Client: How does a nanobody grip a largely helical surface where charged side chains lie among hydrophobic ones? The target is a translation initiation factor from Oligoflexus.

Target: MADKLVYVTGKGSTRKDDKTKSWQAAAGPTKMRLEMKGRGGKTVTVLWNFPFSEEEVKALVKAIQQRSACGATLKDGRAEFQGDVKDKALAYFQEQGWKLQQAGG

Starting nanobody: QVQLVESGGGLVQAGDSLRLSCAASGRPLVVLELGWFRQAPGKERERVASIDFVVAKTDYADSVKGRFTISRDNAKRTLYLQMNTLKPEDTAVYYCAALYGSGRTYWGQGTQVTVSS

The predicted pose of the binder on its target:
């Protein structure tokens, strides 16, 4: 889709309305922890407490998912990534210039 | 609420170097891509260099490869363009731009670079 920085002649910046009622940005910083999921004990990496809009969180989840080649879901302000992607999430946040707080360690 | 402010432009001689800066202010936002564009008189604005934060790659226009280097100080949220071996055809207004996770693109006001022969 239009996920590339381009200049389009005659097209101004169009801002979508930020009235999505079901999403409320948290105070931050974003938190991360590993969890065990399912009877097989599969590791998932969970991020929450995002101080961003829903669209922004969807974008960061997609970026981490692509770098990690893993499945991911975003639901109720929580992002779950298949496997242990802790190091990739930390690198991504550092590249953005944000703090990522590891819960429980 | 985000503002991008370029600095570092000026009048230089062919062969000189110049470093542009672009400081971002306002609340931190998810950055998808940062870039430098330029617009010479009577021409369309064109991409010069960019950093893609999804795949962590840089890209350059062919006309500046090997001469220009894009970089970012992530902690300061400041984007740079190091321009070496400047040529008269590099004369333009240089803009920094940011594509954020909202899908919105913000542009700086521009800084003039003039390269005399």
């Amino acid at each position: 889709m239009a996920d590339k920085l381009v200049y389009v002649t005659g097209k101004g910046s169009t801002r979508k309305d930020d009235k999505t009622k079901s999403w409320q940005a948290a105070a931050g910083p974003t938190k991360m922890r590993l969890e065990m999921k399912g009877r097989g004990g599969k590791t998932v990496t969970v991020l929450w407490n995002f101080p961003f809009s829903e669209e922004e969180v969807k974008a960061l989840v997609k970026a981490i998912q692509q770098r990690s080649a893993c499945g991911a879901t975003l639901k109720d302000g929580r992002a779950e990534f298949q496997g242990d992607v802790k190091d990739k999430a930390l690198a991504y946040f550092q590249e953005q210039g944000w703090k990522l707080q590891q819960a429980g360690g | 609420q985000v503002q991008l402010v370029e600095s570092g432009g000026g009048l230089v001689q062919a062969g000189d170097s110049l470093r542009l800066s672009c400081a971002a202010s306002g609340r931190p936002l998810v950055v998808l891509e940062l870039g430098w564009f330029r617009q010479a008189p009577g021409k369309e604005r064109e991409r010069v260099a960019s950093i893609d934060f999804v795949v962590a790659k840089t890209d350059y226009a062919d006309s500046v490869k090997g001469r220009f280097t894009i970089s970012r100080d992530n902690a300061k949220r400041t984007l740079y363009l190091q321009m070496n071996t400047l040529k008269p055809e590099d004369t333009a207004v240089y803009y920094c731009a940011a594509l954020y996770g909202s899908g919105r693109t913000y542009w700086g006001q521009g800084t003039q670079v003039t390269v005399s022969s």

Consultant: It has to cover nonpolar groups without stranding charges away from water. The structures and binding outcomes here are all computational predictions, not experimental measurements. Numbering runs sequentially along each chain, not by an antibody scheme. Each variant is compared with the incumbent, the best design so far.

Client: What about V30G/V54D/A98V/S102N? Binder Val30 nestles against target Phe52, Glu56, Leu60 and Trp98, and Val54 contacts target Ala63 and Arg67. The other two hardly reach the target.

Consultant: It ranks lower, with no reliable pose. Stripping Val30's side chain or putting a charge beside Ala63 could be responsible, but neither change is isolated.

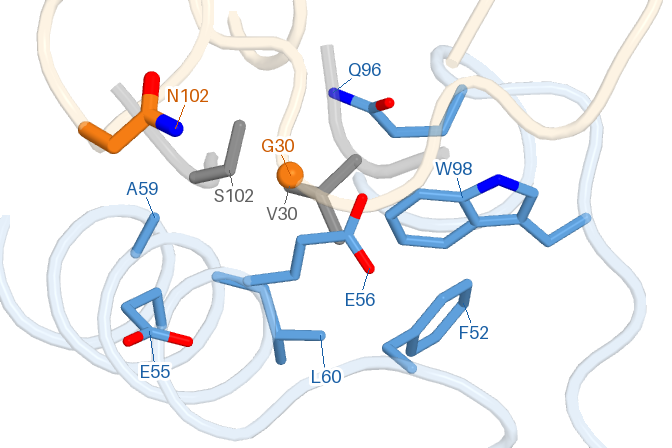
V30G and S102N overlaid on the earlier pose near target Phe52, Glu55, Leu60 and Trp98, with old side chains gray, new ones orange and target residues blue. Throughout, dashed lines are the polar contacts of just the one model drawn; only those that persist from model to model count as bonds in the text.

Client: And G35P/V54L/L99Y/R104N? Val54 rests on target Ala63, and Leu99 on target Asp3, Lys4 and Leu5. Gly35 and Arg104 graze target Leu5 and Arg15, respectively.

Consultant: This ranks lower and cannot be placed confidently. Proline may distort the binder's strand, though any of the changes could contribute.

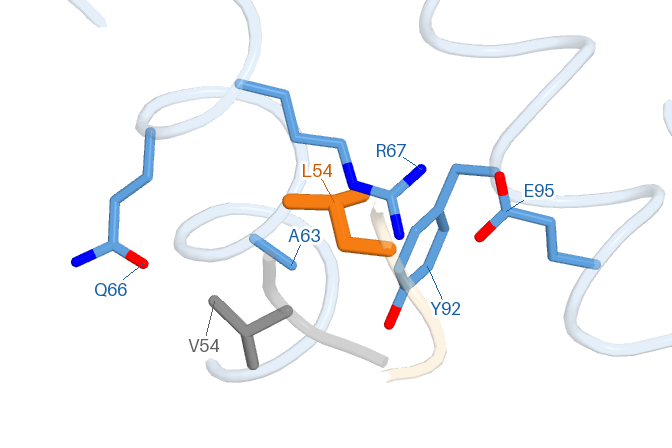
V54L overlaid on the earlier pose near target Ala63, Gln66 and Arg67.

Client: How does A97Y/L99D/R104Q/T105L fare? Ala97 and Leu99 both lie against target Leu5, while the others make only glancing contact.

Consultant: Lower, again without a dependable pose. A bulky tyrosine or charged aspartate may suit the surroundings of Leu5 poorly.

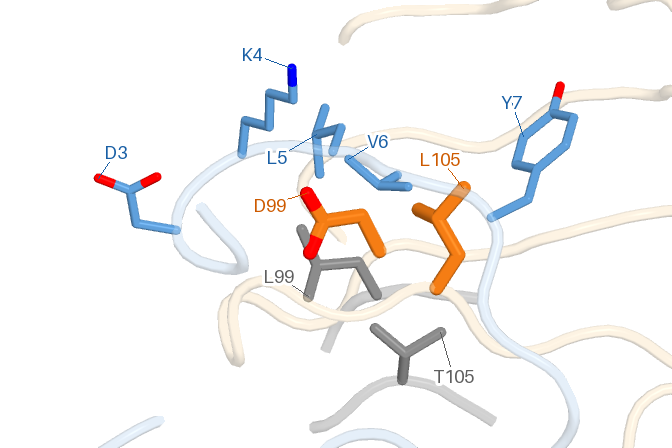
L99D and T105L beside target Asp3 through Tyr7.

Client: What does V31I do? Val31 makes a backbone hydrogen bond to target Gln96.

Consultant: It ranks far higher and becomes the incumbent. Ile31 keeps that bond. Its extra carbon may improve local packing, but the contacts don't explain so large a gain.

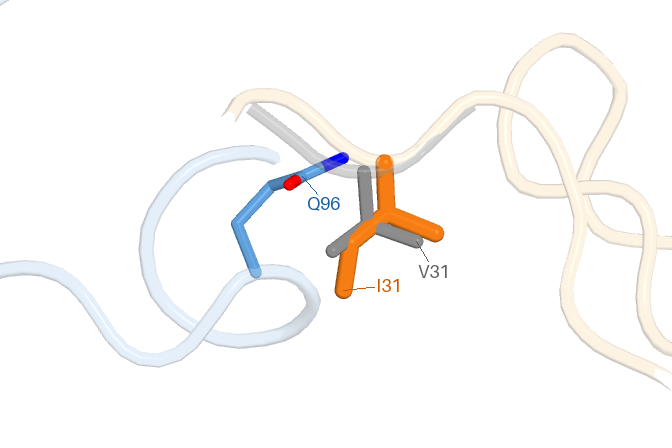
V31I beside target Gln96.

Client: Take E33F/L34I. Glu33 forms a salt bridge with target Lys4 and a hydrogen bond to the backbone of target Leu5, which Leu34 brushes.

Consultant: That pair ranks far lower, and no convincing pose emerges. Phenylalanine's side chain can make neither polar interaction, a plausible cost, although L34I may share the blame.

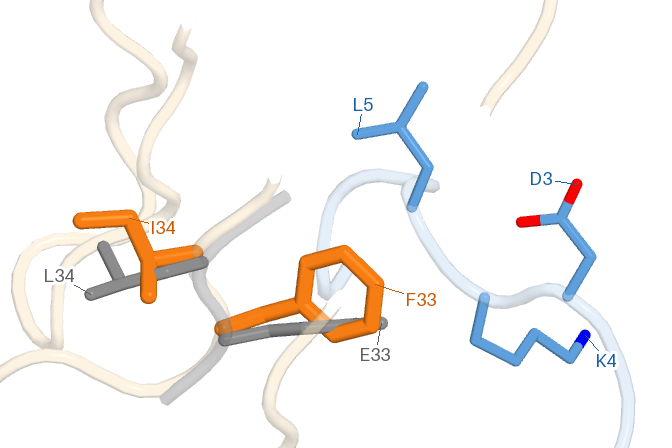
E33F/L34I near target Asp3, Lys4 and Leu5.

Client: What of G101A? Gly101 only skims target Glu55 and Ala59.

Consultant: The variant ranks lower. Ala101 meets target Glu56 and Ile31 settles against target Gln96, but binder Leu29 leaves Glu56 and binder Asn74 loses its hydrogen bond to target Glu95. The added methyl may shift how the loops sit.

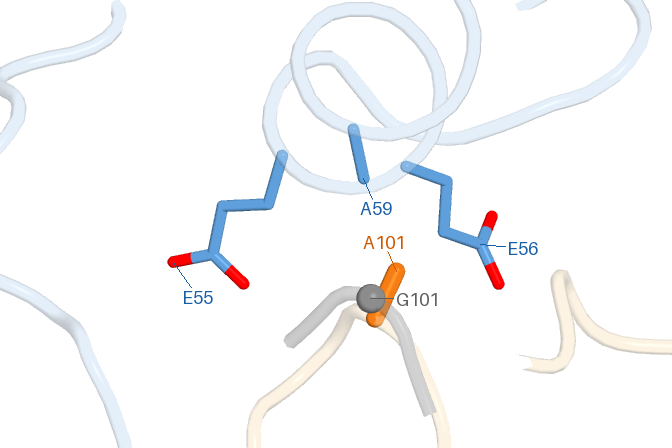
G101A near target Glu55, Glu56 and Ala59.

Client: And S102G, where the serine just reaches target Glu55?

Consultant: It ranks lower. Glycine keeps that faint contact, and binder Ile31 gains packing against target Gln96. The contacts offer no explanation, though a floppier loop might.

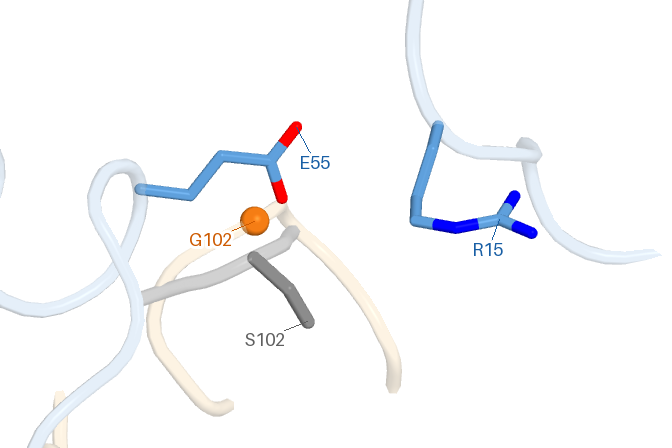
S102G with target Arg15 and Glu55.

Client: Consider E33V/V54L. Glu33 holds target Lys4 and Leu5, while Val54 touches target Ala63 and makes a backbone hydrogen bond to Arg67.

Consultant: Together they rank lower. Leu54 spreads over target Lys62, Ala63 and Gln66 but drops the Arg67 bond. Val33 has no lasting contact, and the binder's framework releases target Tyr7. The wider packing apparently fails to repay those losses.

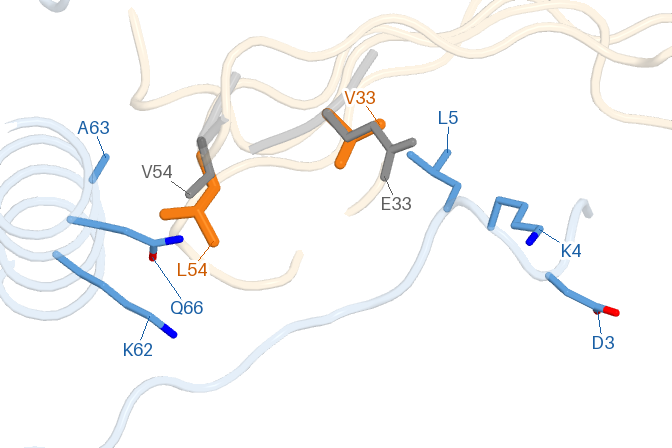
E33V/V54L with target Lys4, Leu5, Lys62, Ala63 and Gln66.

Client: How about L29R/A56S? Leu29 leans on target Glu56, and Ala56 scarcely reaches target Arg67 and Glu95.

Consultant: This ranks higher, so both changes carry forward. Ser56 hydrogen-bonds to Glu95, while Arg29 only grazes target Glu56, Gln96 and Trp98. The new hydroxyl may help, as may positive charge near Glu56; their effects can't be separated.

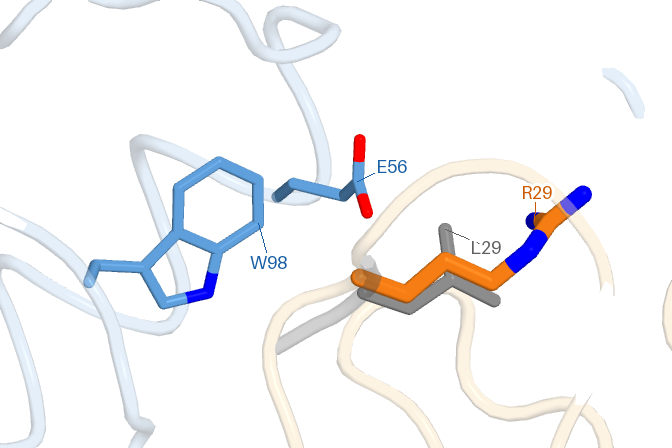
L29R near target Glu56 and Trp98.

Client: What happens with G101A/G103K? Gly101 skirts target Glu55 and Ala59, and Gly103 has no consistent partner.

Consultant: It ranks higher and takes over as incumbent. Ala101 contacts target Glu56, and Lys103 forms a salt bridge with target Asp3. Since G101A alone ranks lower, lysine is the likelier contributor, although the background now includes L29R/A56S.

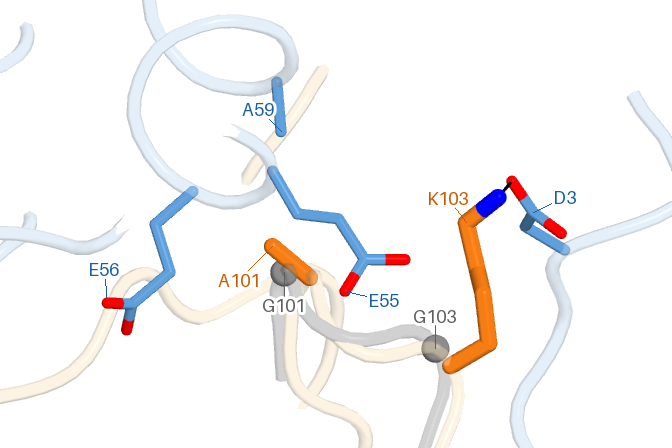
G101A/G103K with target Asp3, Glu55 and Glu56.

Client: And V30E/L34V? Val30 sits among target Phe52, Leu60 and Trp98, now with a backbone hydrogen bond to Glu56. Leu34 brushes target Leu5.

Consultant: Far lower, with no trustworthy pose. Glutamate would bring negative charge into a hydrophobic patch beside acidic Glu56, probably a heavy penalty, though L34V is not ruled out.

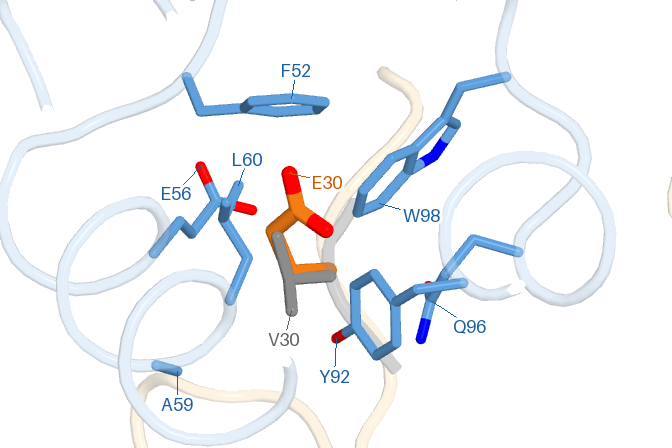
V30E overlaid on the earlier pose among target Phe52, Glu56, Leu60 and Trp98.

Client: What about F53L/A97L? Phe53 lies on target Glu95 and Gln96 with a backbone hydrogen bond to Arg67, and Ala97 touches target Leu5.

Consultant: The pair ranks lower. Leu53 preserves its contacts, but Leu97 loses Leu5. Binder Glu33's salt bridge and Asn74's bond to target Glu95 also go, suggesting that the altered shapes disturb the wider fit.

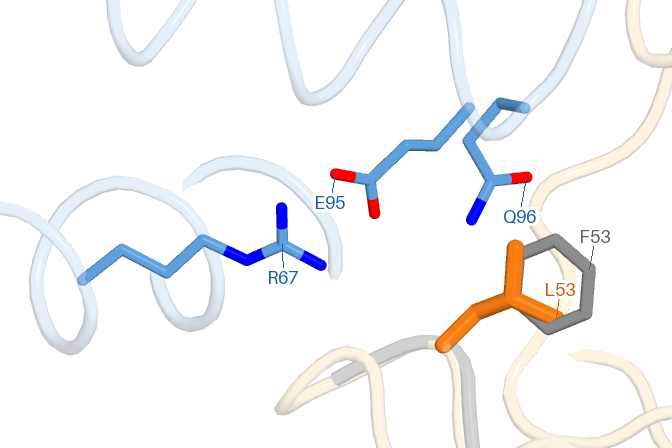
F53L beside target Arg67, Glu95 and Gln96.

Client: How does E33W/S56W compare? Glu33 pairs with target Lys4 and Leu5, and Ser56 with target Glu95.

Consultant: It ranks lower than the incumbent. Trp56 still hydrogen-bonds to Glu95 and adds packing, but Trp33 finds no stable partner and binder Asn74 loses its Glu95 bond. The large rings may be hard to accommodate.

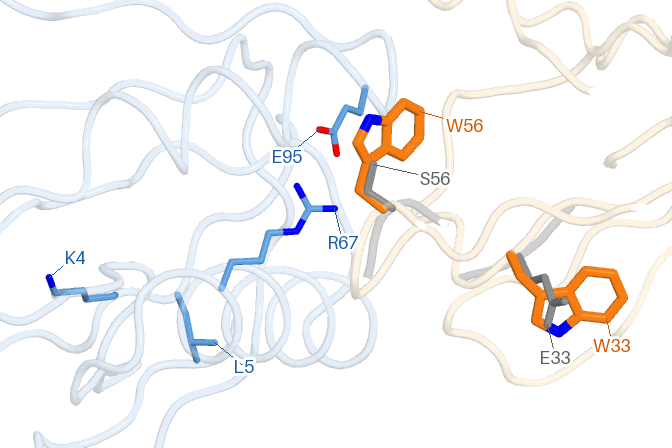
E33W/S56W with target Lys4, Leu5, Arg67 and Glu95.

Client: Take R29Q/L34Q/F53S/S102F. Phe53 covers target Glu95 and Gln96, while the others touch the target only lightly.

Consultant: This variant ranks far lower, and its placement is uncertain. Losing the Phe53 ring could matter, as could polar glutamine at position 34, which usually faces a nanobody's core.

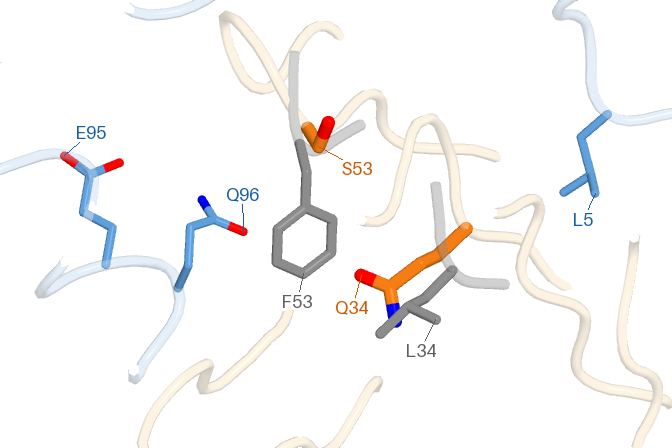
F53S and L34Q with target Leu5, Glu95 and Gln96.

Client: And R27T/V30Q? Arg27 forms a salt bridge with target Glu56, and Val30 occupies the adjoining hydrophobic patch.

Consultant: The ranking is far lower, with no credible pose. The pair removes a charge partner and makes a nonpolar contact polar, and either could explain the drop.

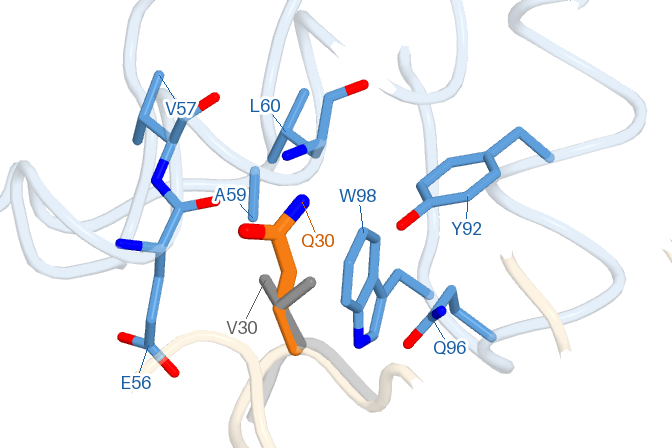
V30Q overlaid on the earlier pose near target Glu56, Leu60 and Trp98.

Client: What of L32I/G35S/L99H/K103S? Leu32 and Gly35 graze target Asp3 and Leu5, respectively. Leu99 rests on target Lys4 and Leu5, and Lys103 pairs with Asp3.

Consultant: It ranks higher and becomes the incumbent. Yet none of the new residues holds a steady target contact. The binder also loses Glu33's salt bridge, along with Val30's backbone bond and Ala101's packing to target Glu56. The contacts don't explain the gain; perhaps gripping the target's N-terminal segment is dispensable.

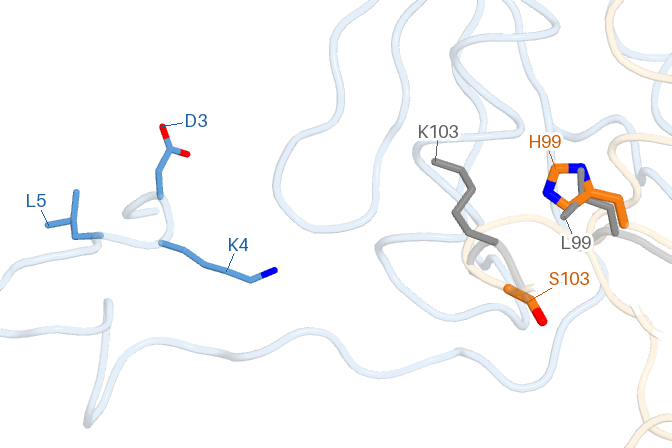
L99H and K103S near target Asp3, Lys4 and Leu5.

Client: Which design is best overall?

Consultant: That one, carrying L29R/V31I/L32I/G35S/A56S/L99H/G101A/G103S relative to the start. It ranks far higher than the starting nanobody, and its interface is confidently predicted.

Final nanobody: QVQLVESGGGLVQAGDSLRLSCAASGRPRVIIELSWFRQAPGKERERVASIDFVVSKTDYADSVKGRFTISRDNAKRTLYLQMNTLKPEDTAVYYCAAHYASSRTYWGQGTQVTVSS

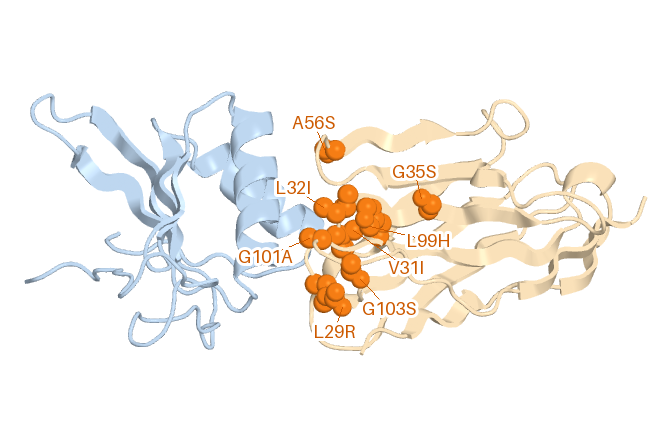
The final complex, with the target pale blue, the binder pale orange and side chains that differ from the start as orange spheres.

Client: So what does this target want from a binder?

Consultant: The predictions favor a compact hydrophobic residue, Val30, against target Phe52, Leu60 and Trp98, with positive Arg27 pairing with target Glu56. They prefer isoleucine to valine at binder position 31, beside target Gln96, the only gain traced to a single change.

Nonpolar binder Phe53 and Val54 cover target Glu95 and Ala63, respectively, and make backbone hydrogen bonds to Arg67. Binder Ser56 offers a small hydroxyl to Glu95, while framework Arg72 and Asn74 hydrogen-bond to the target backbone around it.

The predictions disfavor variants with glycine or polar residues at binder position 30, aspartate or leucine at 54, hydrophobic replacements for Glu33, or bulk at 97, although all of these come with other changes. Contacts with the target's N-terminal segment appear negotiable, whereas the hydrophobic patch and its polar rim are the parts to keep covered.